Student: The target is a DUF3846 domain-containing protein from a Hydrogenedentes bacterium.

Target sequence: MATFATESDVRLKFQLNDAVLVTSDVIELSIGDAHQELLRFLDEAYAVGEPPYALVLGETLLAGTHLFRSLAAKEAFEQKHVRVGGQQLQEGARFASLNAVAALTEDEAWRVLAPYLAAFPPRSVAAVTASTPVLGTEE

Starting minibinder: SEEELAERITDVIARIFNIAIEIQAAERELEEEDEDEGEEVEEEIEELDAAFNEALEELRRLPS

Co-folded model of the target and the binder:
């Protein structure tokens, strides 16, 4: 399925030039997840034709959010189990900061996307489902 | 301007992301290497960690 962002967009934005370290498969999966998430809220008027640059940028940032959380959680957790002492504490603080940055990245992505949305995604999924479901369009 | 601020924010975020990935790559290399080469890789990680914290401070100074 065609996405707004491409692997090149993600690699250029985040300077991910090492295809062995960050594979195309992982990036494509993150883009696909971001695209499906974006489509839930996107105004249908913008789903056709050439996407505005802001749609490409916003989807790139969403893909980066998913990619970052996936890579950081998997690999840092495994390396942390091998090391002891002060090294573990430093890595724990770094990963907490990375989680905060990932949340800010996601938040910025939705700010960039906001003019093109029919519904606004919540910071928390629980907030969206608390009262009335929002389907993105009048369905 | 808001567009200029958004671009600065995303550029700093991208740099933090890139540094974190470079740290993970170096930590993986440290795990793979024999006990002899670990000190050089550890020095690289320390430098990258300093750059990471510097970028975090830059991000915190930007309006949000």

Tutor: All structures and binding effects here are computed; none are measured.

Student: Does the A6R, L30D variant weaken or strengthen the binder's association with the target?

Tutor: Neither, by prediction. Binder Ala6 only grazes target Glu108. Arginine forms a salt bridge there but also nears target Arg111, so attraction and repulsion may cancel. Position 30 has no stable contact either way.

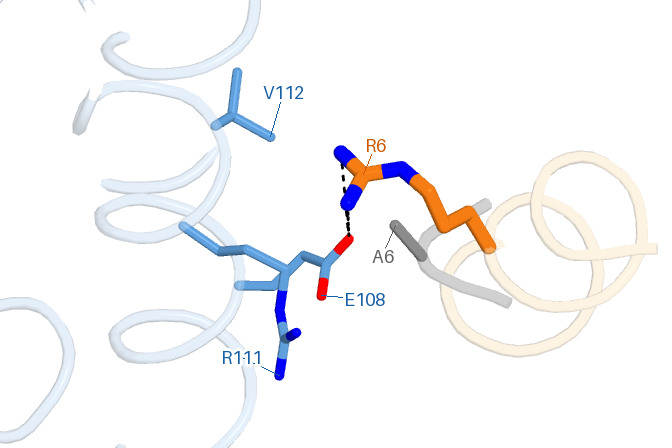
A6R near target Glu108 and Arg111, with the old side chain gray, the new one orange and target residues blue. Throughout, dashed lines are the polar contacts of just the one model drawn; the text counts only contacts that most of the models share.

Student: Would A20L with R28W hurt the binder's grip?

Tutor: Yes, predicted binding weakens. In the parent, the best design so far, Ala20 rests against target Leu98, and Arg28 brushes target Glu75 and Gln79. The variant has no reliable modelled placement, so contacts cannot tell us which substitution is responsible.

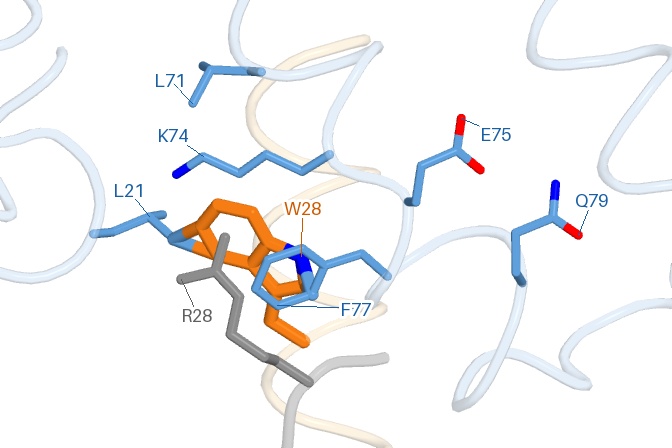
R28W with target Leu71, Lys74, Glu75 and Gln79.

Student: Do D11N and R28V strengthen or weaken the complex?

Tutor: Neither, in the model. Neutral asparagine loses binder Asp11's salt bridge to target Lys13, and Val28 only skims target Glu78. Neither original charge seems essential here.

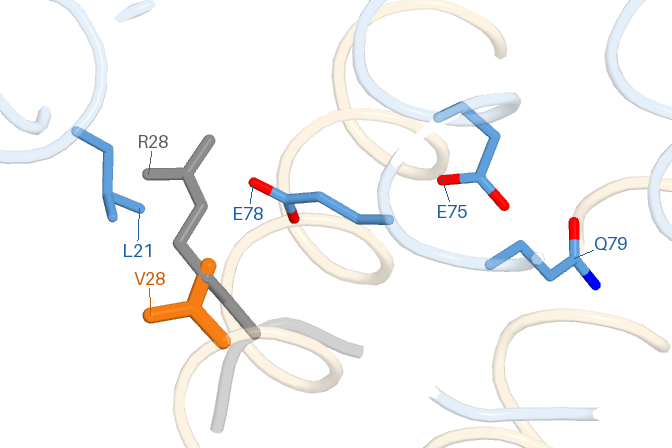
R28V with target Glu75, Glu78 and Gln79.

Student: Would I23L with Q24D be a step backward?

Tutor: More like standing still, the prediction says. Leucine lies against target Arg94 just as isoleucine does. Binder position 24 trades a faint touch on target Leu71 for one on Lys80.

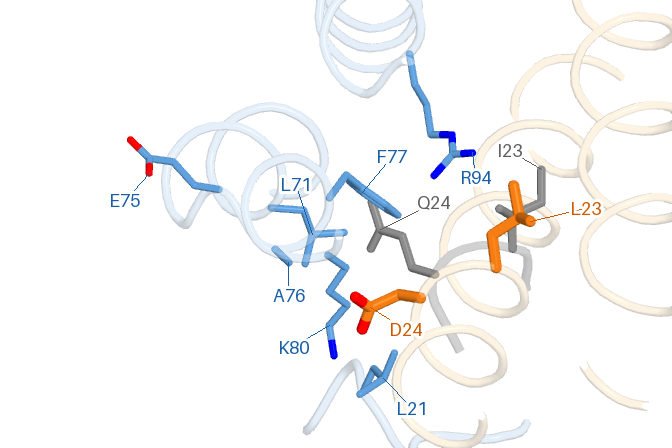
Q24D and I23L with target Leu71, Lys80 and Arg94.

Student: Give me a call on A6G with F52Q: keep, cut, or indifferent?

Tutor: Cut; predicted binding worsens, with no trustworthy placement. Binder Phe52, on the second helix, covers target Arg94, Ser97 and Leu98, and polar glutamine may replace that ring poorly. But glycine at the peripheral position 6 could also loosen the first helix.

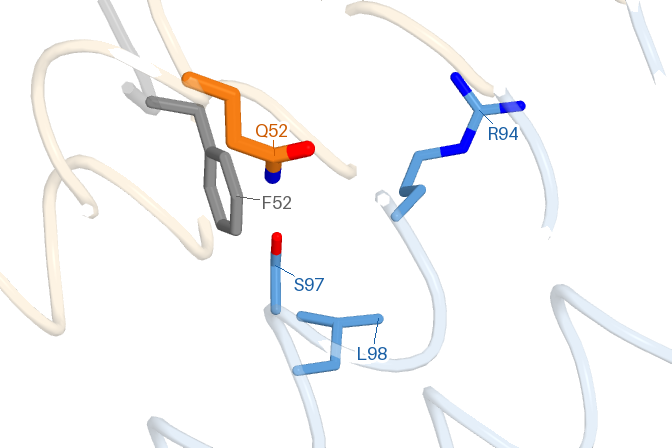
F52Q with target Arg94, Ser97 and Leu98.

Student: Does the A14R, I16Q variant weaken or strengthen the association?

Tutor: It is predicted to weaken it. Binder Ala14 sits against target Phe14, and binder Ile16 against target Val101. The new arrangement is uncertain, but a long charged side chain and a polar one plausibly suit these nonpolar contacts badly.

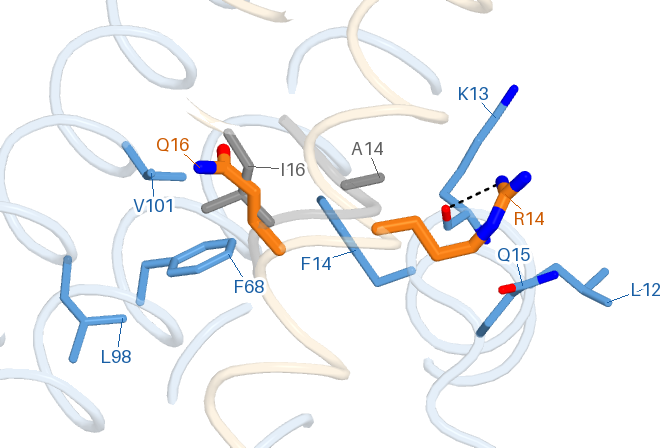
A14R and I16Q with target Lys13, Phe14 and Val101.

Student: Would A14R with L59F hurt the grip?

Tutor: Yes, weaker binding is expected, again without a dependable structure. Both variants carrying Arg14 suffer, suggesting little room beside target Phe14. Still, it is never tested alone, and phenylalanine may disturb binder Leu59's fit against target Leu104.

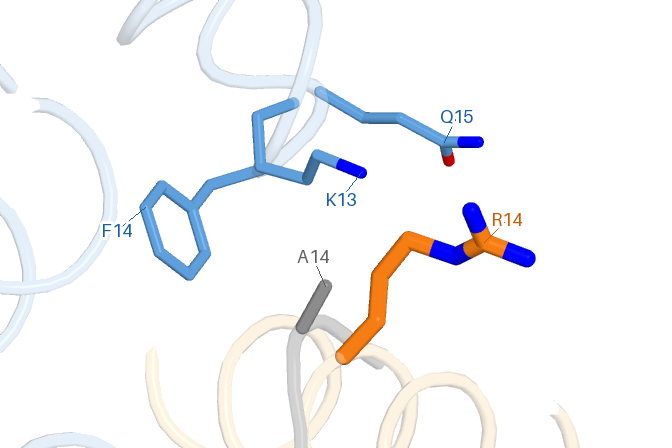
A14R with target Lys13, Phe14 and Gln15.

Student: Do N18D and L59P strengthen or weaken the complex?

Tutor: They weaken the modelled complex and leave its geometry unresolved. Binder Asn18 hydrogen-bonds to the backbone of target Phe14 and Gln15, and aspartate lacks its donor group. Proline could meanwhile distort the helix facing target Leu104. Either could explain the loss.

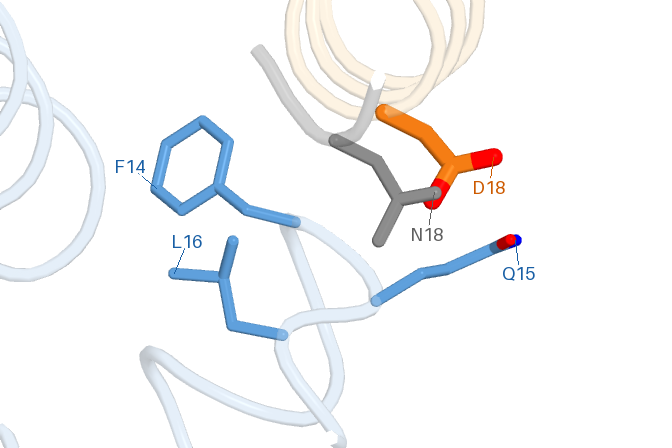
N18D with target Phe14, Gln15 and Leu16.

Student: Would T10E with A20W be a step backward?

Tutor: No, predicted binding stays about level. Binder Glu10 turns threonine's hydrogen bond to target Lys13 into a salt bridge, but lies near negative Glu108. Binder Trp20 keeps target Leu98 and adds Leu71. The binder shifts, losing contacts with target Val22 and Arg94, among others, which may offset the gains.

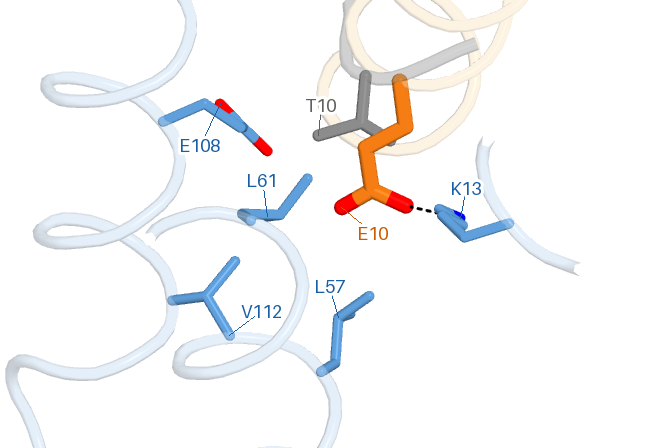
T10E with target Lys13, Leu57, Leu61 and Glu108.

Student: Your call on R28E: keep, cut, or indifferent?

Tutor: Indifferent; computed binding is flat. Where arginine makes only glancing contact, glutamate pairs with target Lys74 but approaches Glu78. Binder Asn18 also loses its hydrogen bonds to the target backbone, so gains and losses may balance.

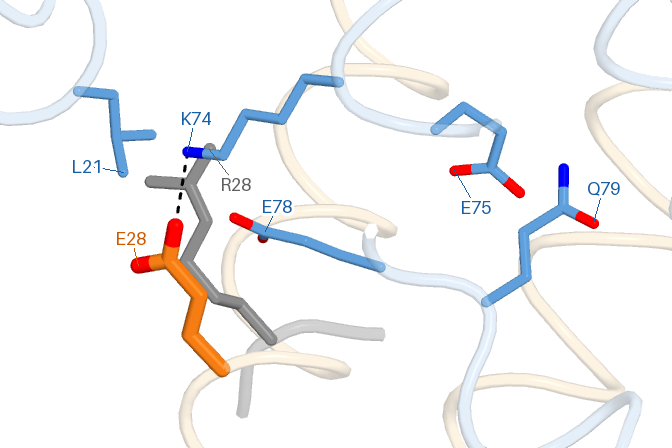
R28E with target Lys74, Glu75 and Glu78.

Student: Does the T10D variant weaken or strengthen the association?

Tutor: It strengthens it greatly in the prediction and becomes the parent. Binder Thr10 hydrogen-bonds to target Lys13 and touches Leu61 and Glu108; aspartate keeps only Lys13, now as a salt bridge. Being shorter than glutamate, it may reach the lysine without crowding Glu108, though the glutamate variant also carried A20W. Elsewhere, binder Asp11 gains a hydrogen bond to target Gln15, and binder Gln24 one to target Leu71's backbone.

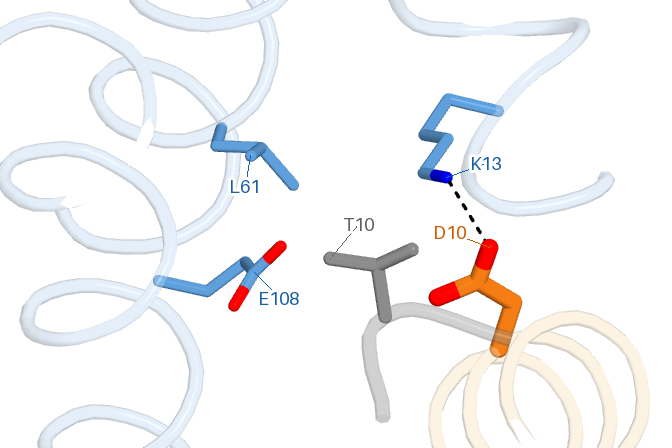
T10D with target Lys13, Leu61 and Glu108.

Student: Would Q24D with L56I hurt the grip?

Tutor: No, predicted binding improves, and both substitutions carry forward. Binder Asp24 gives up glutamine's backbone hydrogen bond but still touches target Leu71 and forms a salt bridge with Lys74, despite nearby Glu78. Binder Ile56 meets target Ser97 as leucine does. The bridge may be the gain, but Q24D with I23L made no such bridge or improvement in the earlier parent, and L56I may contribute.

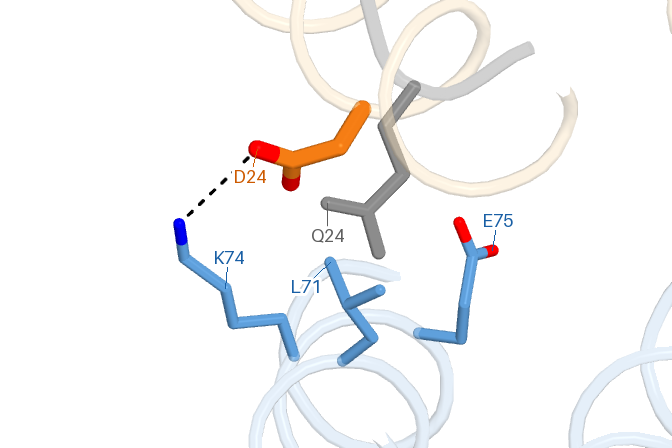
Q24D with target Leu71, Lys74 and Glu75.

Student: Do D11H and L59E strengthen or weaken the complex?

Tutor: They weaken it, by prediction. Histidine loses binder Asp11's hydrogen bond to target Gln15. Binder Glu59 presses on target Leu104, which leucine only brushes in this parent, but putting a charge against a nonpolar side chain is probably costly. Their effects cannot be separated.

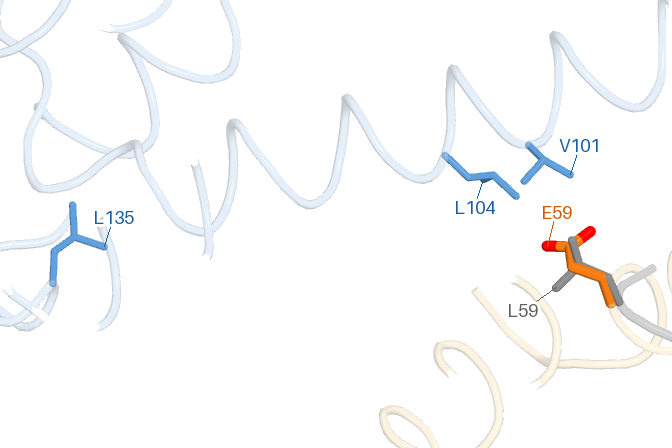
L59E with target Val101 and Leu104.

Student: Would E27D be a step backward?

Tutor: Neither backward nor forward, as modelled. Binder Glu27 bridges to target Arg94, while the shorter aspartate pairs with Lys80. Both sit near target Glu75, and aspartate nears Glu78 too. It looks like a roughly even exchange.

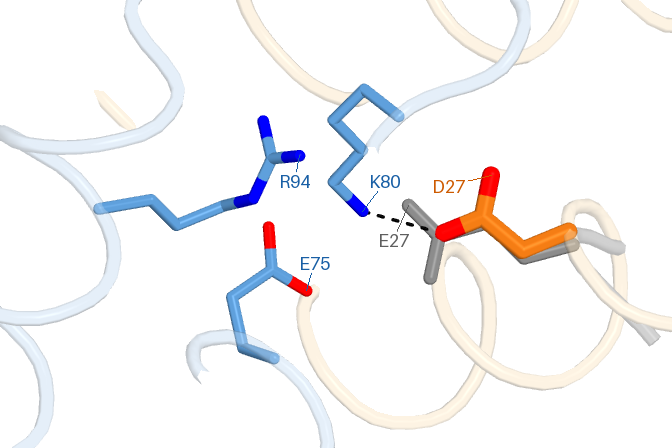
E27D with target Glu75, Lys80 and Arg94.

Student: And F17L with P63L: keep, cut, or indifferent?

Tutor: Keep; predicted binding improves, making this the parent. Binder Leu17 retains phenylalanine's contacts with target Phe14, Leu16, Leu67 and Phe68, losing Leu71, while binder Ala20 leaves target Leu98. Binder Pro63 has no lasting contact, but leucine reaches target Leu104. That added nonpolar contact may help, as might a better fit at 17; neither is isolated.

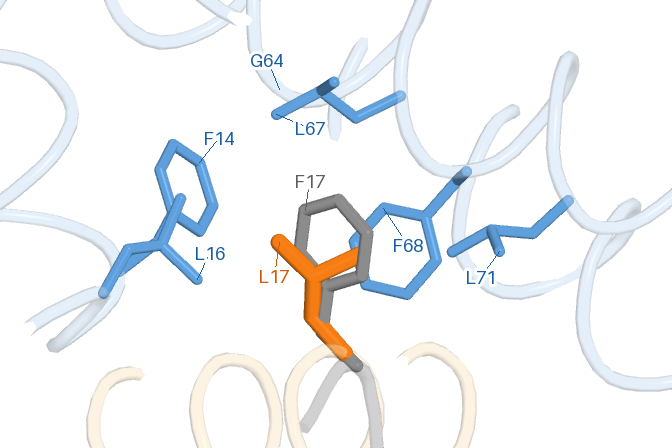
F17L with target Phe14, Leu16, Leu67, Phe68 and Leu71.

Student: Does the D11S, N18D variant weaken or strengthen the association?

Tutor: It sharply weakens the predicted association, so the parent stays. Binder Ser11 loses the hydrogen bond to target Gln15, and binder Asp18 loses those to the backbone of target Phe14 and Gln15. Those backbone bonds also vanished with R28E at no net cost, so the combined loss, or the new charge at 18, may be what matters.

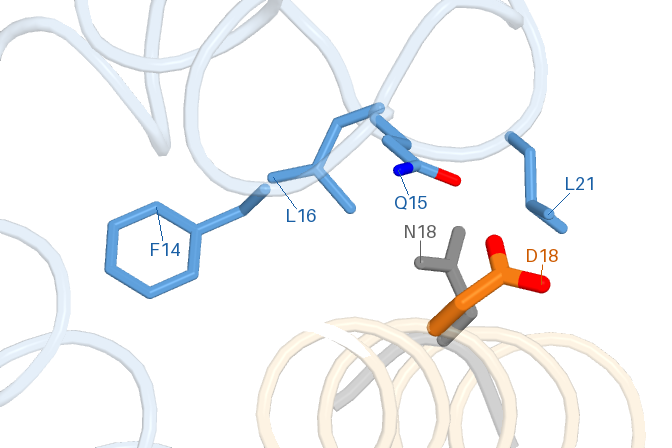
N18D with target Phe14, Gln15 and Leu16.

Student: Which design is best overall?

Tutor: The one carrying T10D, F17L, Q24D, L56I and P63L. It is predicted to bind far better than the start, with a confidently modelled interface.

Final sequence: SEEELAERIDDVIARILNIAIEIDAAERELEEEDEDEGEEVEEEIEELDAAFNEAIEELRRLLS

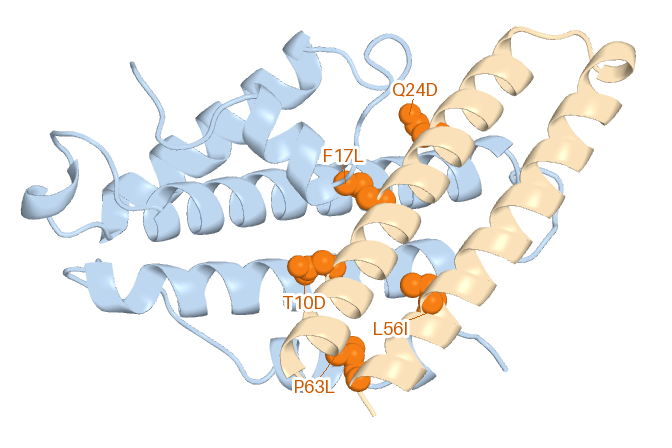
The whole final complex, with the target pale blue, the binder pale orange and side chains that differ from the start as orange spheres.

Student: What does this target want from a binder?

Tutor: The predictions favor a nonpolar face with well-placed polar partners. On the binder's first helix, Ile13, Ala14, Ile16 and Leu17 cover the target surface around Phe14, Phe68 and Val101, and Ile21 meets target Leu21, Val22 and Leu71. On the second, Phe52 and Ile56 lie by target Ser97, while Leu59 and Leu63 meet target Leu104.

The clearest preference is for aspartate at binder position 10, facing target Lys13. The favored design also has Asp11 and Asn18 hydrogen-bonding around target Gln15, Asp24 paired with target Lys74, and Glu27 and Asp49 with target Arg94.

The predictions argue against arginine at binder position 14, aspartate at 18, polar replacements at 16, 52 or 59, and proline within a helix, though all that evidence comes from paired substitutions. An extra salt bridge is no guarantee: those at binder positions 6 and 28, each beside a like charge, bring no predicted gain.